Side-chain variants of a minibinder against a plasmid stabilization system protein

The starting design is an 81-residue minibinder that rests its first two helices against a largely helical face of a plasmid stabilization system protein from Gammaproteobacteria. All structures and binding effects here are model predictions, and experiments might show something different.

Target sequence: MPKVKVSKEAATELEEAAAWYEKEQVGLGSRLIDAFEHAIQLLREPNPPLTPVQGEAARLGGKKLILHRFPFSLITVQFDQTITVVAFAHHSRKPGYWKERINL

Starting binder sequence: NDVDFKPLLKLYRQVLKSMREMGVPPEHAQFLLSIARQPVADPGVDFSKMTAREIVSVAIDLKKEGKSHDEILNELQRRLR

Predicted structure:
């Protein structure tokens, strides 16, 4: 089973999103964190629900897991048996803004 | 470098739950979650000996005293050493 790591940048983005949602409605930040935790568990399973990212980052192995109930995706790269979440990307952000986080 | 992200997510959830139970306004969520994330940012930081309620209580009290984010983190680390 692959190990899953979360980068500092992705953790910061999760923190910011959770805080924003909690300010919008008490309890909603917790629901976002639950959705993120569920996504992490899916990444550990065989055949995680990953799709290629847009454009040139797909060539670098970039994939995404789209959250069901929030407008966010986990942006991933895999090397060997480790999947790293490099971004927790809001769907309104510029596609590929996290591109430099993927080491070649 | 975090090998297992589960403890961080659990702590995030517990911090938000503690804020609600203690009546801490949600405007403090970003500050408190940023404190909870510090073990990911710095492997020398370990909050395993503190409950989420203790982290929230100490951090809010120090913030009310006018302490900076770094001063608060240093004090929390001192209590864990």

On binder helix 1, F5, L9 and Y12 cover a mostly nonpolar patch that includes target V6, L14, I33 and F36, while R13 and R20 pair with acidic target residues. Helix 2 lies along target A11 to V26, with binder L33 over target A18 and A19. Each variant carries one swap in the binder and is compared with the parent sequence, the best design up to that point.

1. D4Q removes the charge from a residue in the N-terminal loop that has no lasting contact with the target. Predicted binding is essentially unchanged, and the swap is not kept. Glutamine also finds no partner, which probably explains the tie.

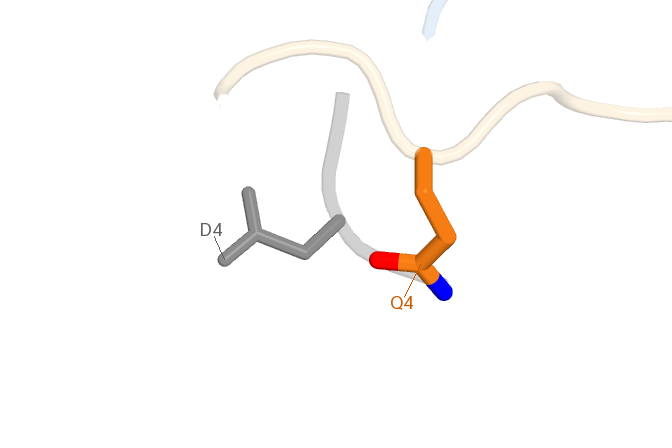
D4Q, with the old binder laid onto the new pose, shows the old side chain in gray and the new in orange; target residues, blue in other close-ups, are too distant to draw. Here and below, any dashes link polar atoms that lie close in one sampled model; the text counts only contacts that most of the models share.

2. Y12F takes the hydroxyl off a helix 1 ring that lies against target L14 and I33. The swap is predicted to improve binding and enters the parent sequence. Phenylalanine keeps both neighbors and also meets target E15, which binder L33 no longer touches. A plain ring probably suits this greasy site because it has no polar group to strip of water.

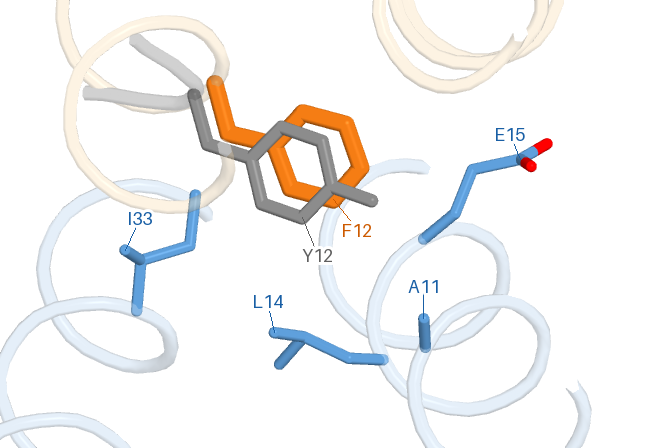
Y12F beside target A11, L14, E15 and I33.

3. F5P replaces an aromatic residue at the start of helix 1 that now touches target V4, V6 and I40. The variant ranks higher and becomes the parent sequence. Proline touches the same residues. Elsewhere, binder L9 gains target I33, while binder L33 draws away from target A18 and binder R37 loses its packing against target A11 and T12. Proline often fits the first turn of a helix and may do so here, but the contacts alone do not explain the gain.

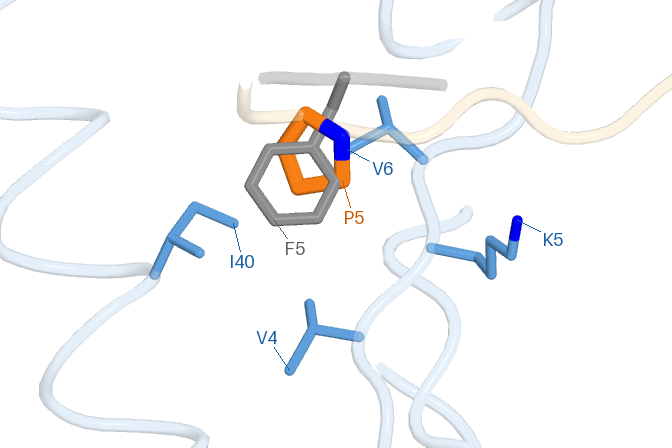
F5P with target V4, K5, V6 and I40.

4. R20K alters a helix 1 arginine that forms a salt bridge with target E22, leans on V26 and hydrogen-bonds to S30. The variant scores about level with the parent sequence, so arginine stays. Lysine retains only the V26 contact, suggesting that those specific polar links add little, at least while a positive charge remains nearby.

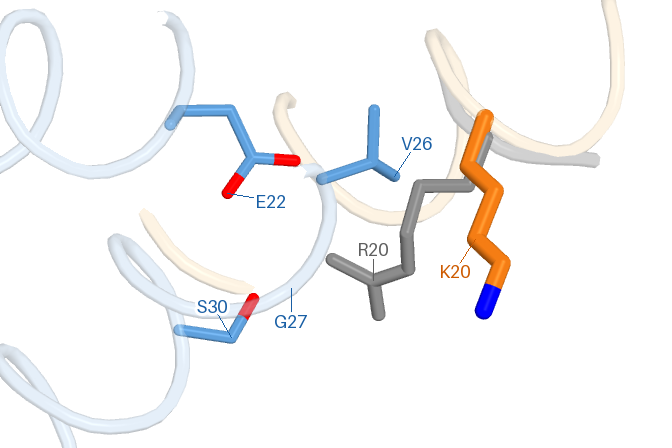
R20K near target E22, V26, G27 and S30.

5. D2F puts a large ring in place of a loop aspartate that rests against target K5. The predicted effect is neutral, and the swap is set aside. Phenylalanine spreads over target K5, S7 and T84, and binder N1 gains a backbone hydrogen bond with target K8. Extra contact at this edge of the interface appears to count for little.

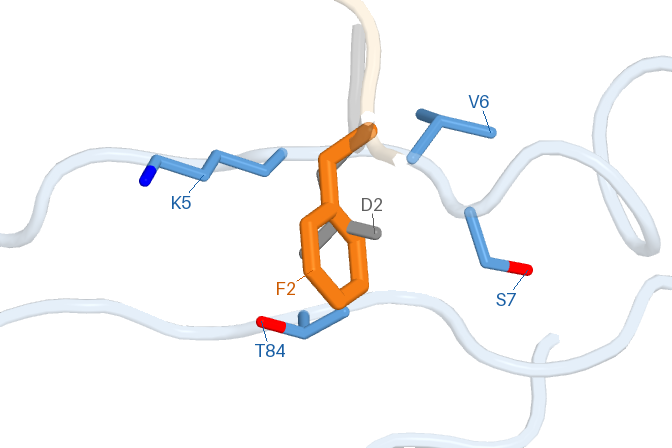
D2F alongside target K5, V6, S7 and T84.

6. D2S exchanges the same aspartate, next to target K5, for a small polar residue. The calculation has no clear preference, and D2 remains. Serine only grazes target K5, V6, S7 and T84. The backbone bond from binder N1 to target K8 appears again, and binder R37 loses its hydrogen bond to target T12. Side-chain size seems unimportant at position 2.

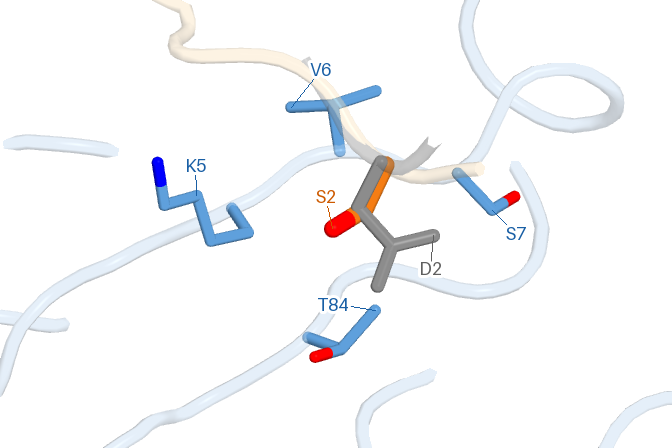
D2S with target K5, V6, S7 and T84.

7. D4E lengthens a loop side chain that, in the current parent sequence, just brushes target K5. The ranking hardly moves, and the swap is not carried forward. Glutamate reaches K5 and forms a salt bridge with it. Such a pair is probably exposed to water, where the attraction may barely repay the cost of ordering two flexible side chains.

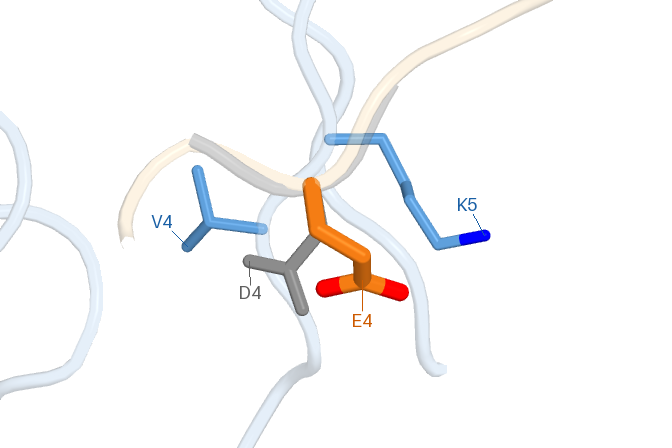
D4E next to target V4 and K5.

8. P5Y returns an aromatic ring to the site where proline contacts target V4, V6 and I40. Predicted binding is about the same, so proline is retained. Tyrosine keeps V6 and I40, binder N1 hydrogen-bonds to target K8 and E9, and binder V3 meets target K8. In exchange, binder F12 loses target L14, and the hydrogen bond from binder R37 to target T12 disappears. These changes may offset one another. Since tyrosine matches proline, bulk alone is unlikely to explain why phenylalanine ranks lower here.

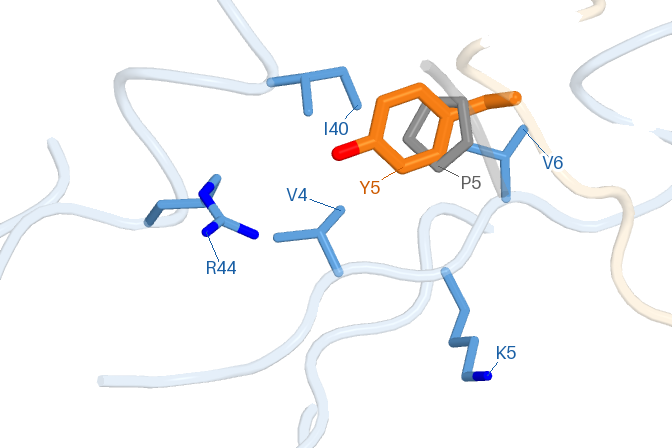
P5Y among target V4, K5, V6, I40 and R44.

9. Q30H changes a helix 2 glutamine that lies on target A19. The variant ranks alongside the parent sequence and is not adopted. Histidine keeps the A19 contact. Binder L33 and R37 gain packing against the target helix, while binder V3 and P5 lose target V6 and V4, respectively. Contact seems to shift across the interface without net benefit.

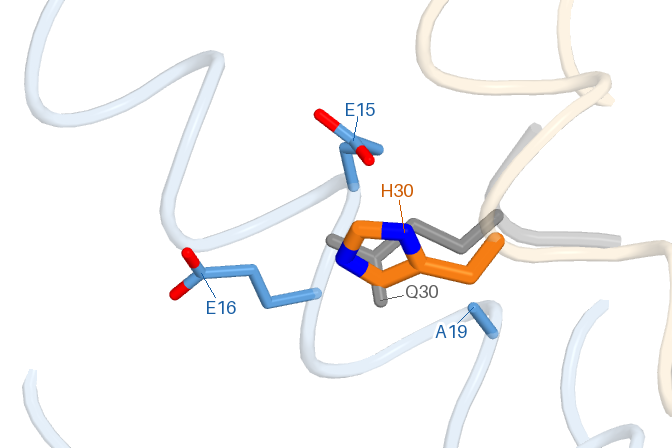
Q30H beside target E15, E16 and A19.

10. D2N turns the aspartate beside target K5 into its neutral amide. Computed binding shows no real change, and the parent sequence stands. Asparagine touches K5 as well. Together with the phenylalanine and serine variants, this suggests that the negative charge is dispensable.

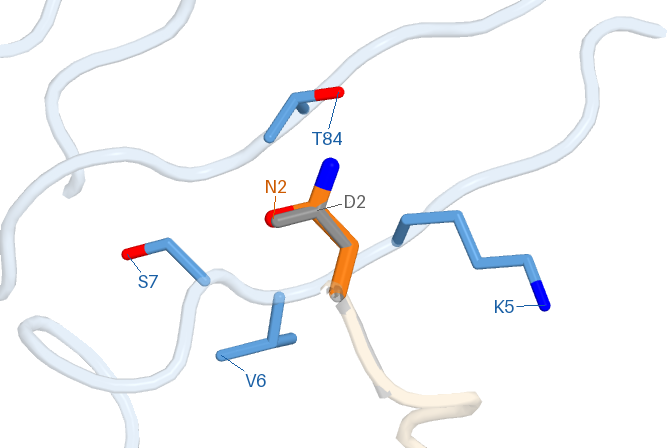
D2N near target K5, V6, S7 and T84.

11. R13K replaces a helix 1 arginine that lies across target I33 and forms salt bridges with D34 and E37. The two sequences score about equally, and arginine is kept. Lysine reproduces these interactions, although binder D2 loses target K5 and binder R37 loses its hydrogen bond to target T12. Either long, positive side chain apparently satisfies this acidic patch.

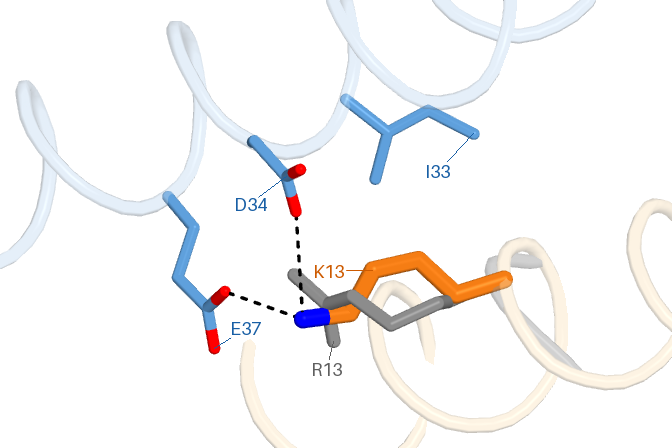
R13K with target I33, D34 and E37.

12. L16Y places an aromatic residue where helix 1 meets target E22 and G29. The swap is predicted to impair binding and is dropped. Tyrosine keeps those neighbors, adds target A18 and S30, and hydrogen-bonds to the A18 backbone. However, binder R20 loses its hydrogen bond to target S30, and binder L33 loses target A19. The larger ring probably makes its own contacts at the expense of the surrounding fit.

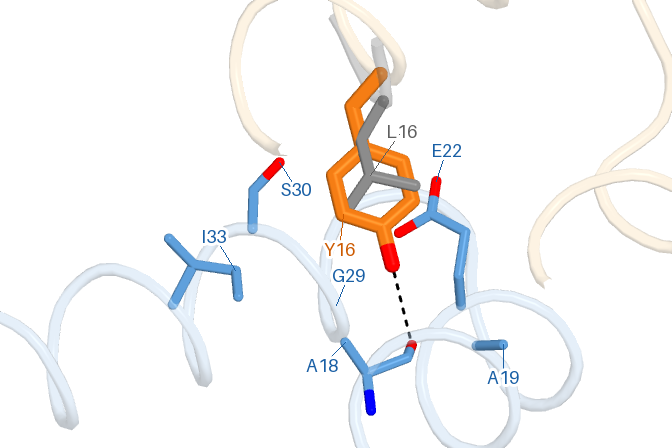
L16Y among target A18, A19, E22, G29, S30 and I33.

13. N1Q extends the binder's first residue, which sits against target K8. The predicted effect is negligible, and asparagine stays. Glutamine makes only glancing contact with target V6 and K8, consistent with a chain end that contributes little.

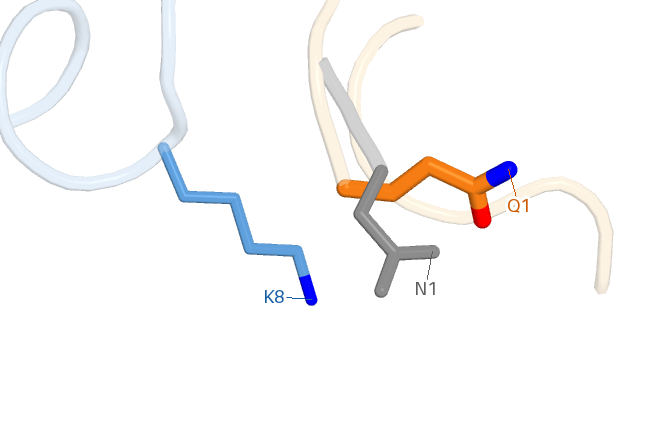
N1Q next to target K8.

14. L33K introduces a charge at a helix 2 leucine that covers target A19. The variant is strongly disfavored by the calculation and is rejected. The binder can no longer be placed reliably on the target, so new contacts cannot be assigned. A likely reason is that the small nonpolar surface of target A18 and A19 offers nothing to a buried charge, despite the glutamates nearby.

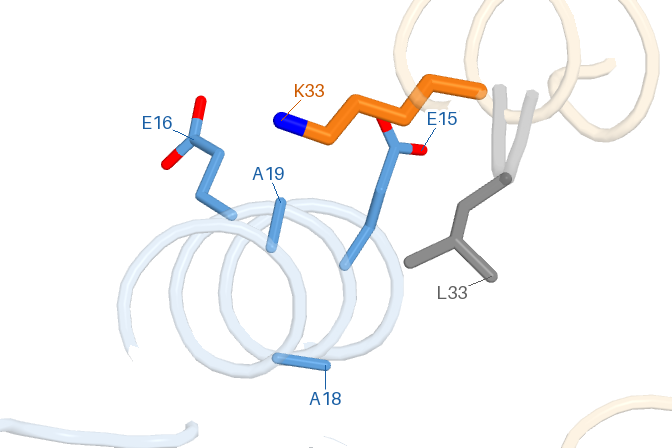
L33K, laid onto the earlier design's pose, with target E15, E16, A18 and A19.

15. L16N substitutes a smaller, polar side chain for the leucine against target E22 and G29. The variant scores far below the parent sequence, and leucine remains. Asparagine scarcely reaches target E22, G29, S30 and I33, and binder P26 loses target E22. Because glycine has no side chain, the binder probably has to fill the space over G29. Leucine appears to do so without the crowding inferred for tyrosine.

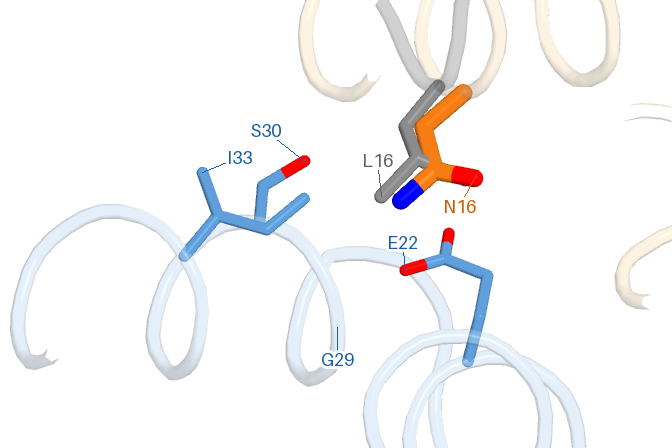
L16N with target E22, G29, S30 and I33.

16. L9H puts a polar ring in place of a helix 1 leucine that contacts target I33, F36 and E37. The predicted effect is negative, so the parent sequence is unchanged. Histidine holds only E37. Binder L8 gains target A11, and binder R37 loses its hydrogen bond to target T12. The loss of nonpolar contact with I33 and F36 is the likeliest cause.

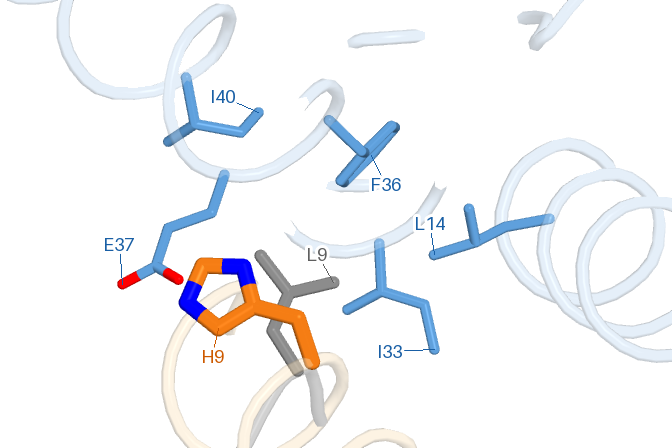
L9H among target L14, I33, F36, E37 and I40.

17. P39L replaces a helix 2 proline that makes no persistent contact with the target. The swap is favored by the calculation and is kept. Leucine does not engage the target either, but the helix sits differently. Binder Q30 gains a hydrogen bond to target E15, binder L33 regains target A18, and binder R37 meets target A11 while losing its hydrogen bond to T12. The benefit is probably indirect: removing a proline may let helix 2 take a more regular shape.

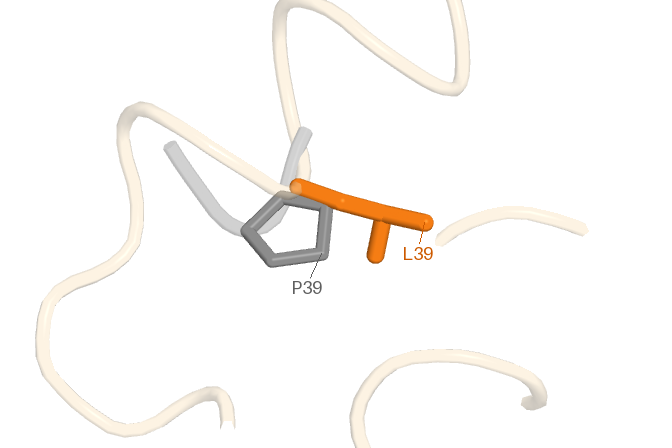
P39L, with no target residue near enough to be drawn.

The best design overall combines F5P, Y12F and P39L. It ranks far higher than the starting design, and its interface is predicted with confidence.

Final binder sequence: NDVDPKPLLKLFRQVLKSMREMGVPPEHAQFLLSIARQLVADPGVDFSKMTAREIVSVAIDLKKEGKSHDEILNELQRRLR

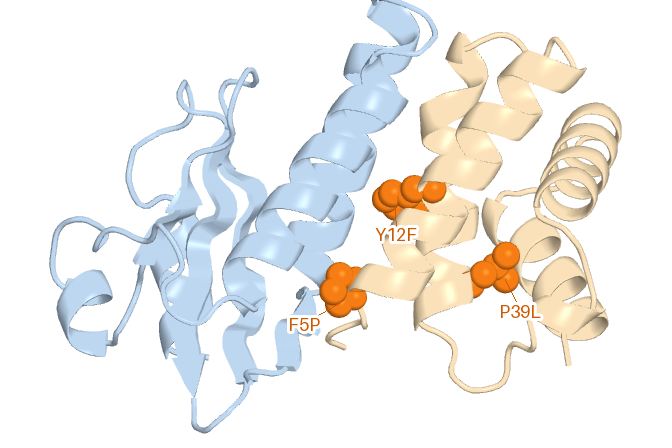
The final complex, with the target in pale blue, the binder in pale orange and the side chains that differ from the start as orange spheres.

Against this target, the predictions favor a nonpolar center built from binder positions 9, 12, 16 and 33. Among the residues compared, leucine suits position 9 against target I33 and F36, position 16 over target G29, and position 33 over target A18 and A19. Phenylalanine is preferred to tyrosine at position 12, against target L14 and I33. Proline or tyrosine serves at position 5, near target V6 and I40, and leucine is preferred to proline at position 39, away from direct contact.

Around this center, binder R13, R20 and R37 meet the target's acidic residues: D34 and E37, E22, and E15, respectively. Lysine does about as well at 13 and 20. Swaps at binder positions 1, 2, 4 and 30 leave predicted binding largely unchanged, even when they add contacts. The predictions argue against polar or charged side chains at 9, 16 and 33, and against a ring as large as tyrosine at 16.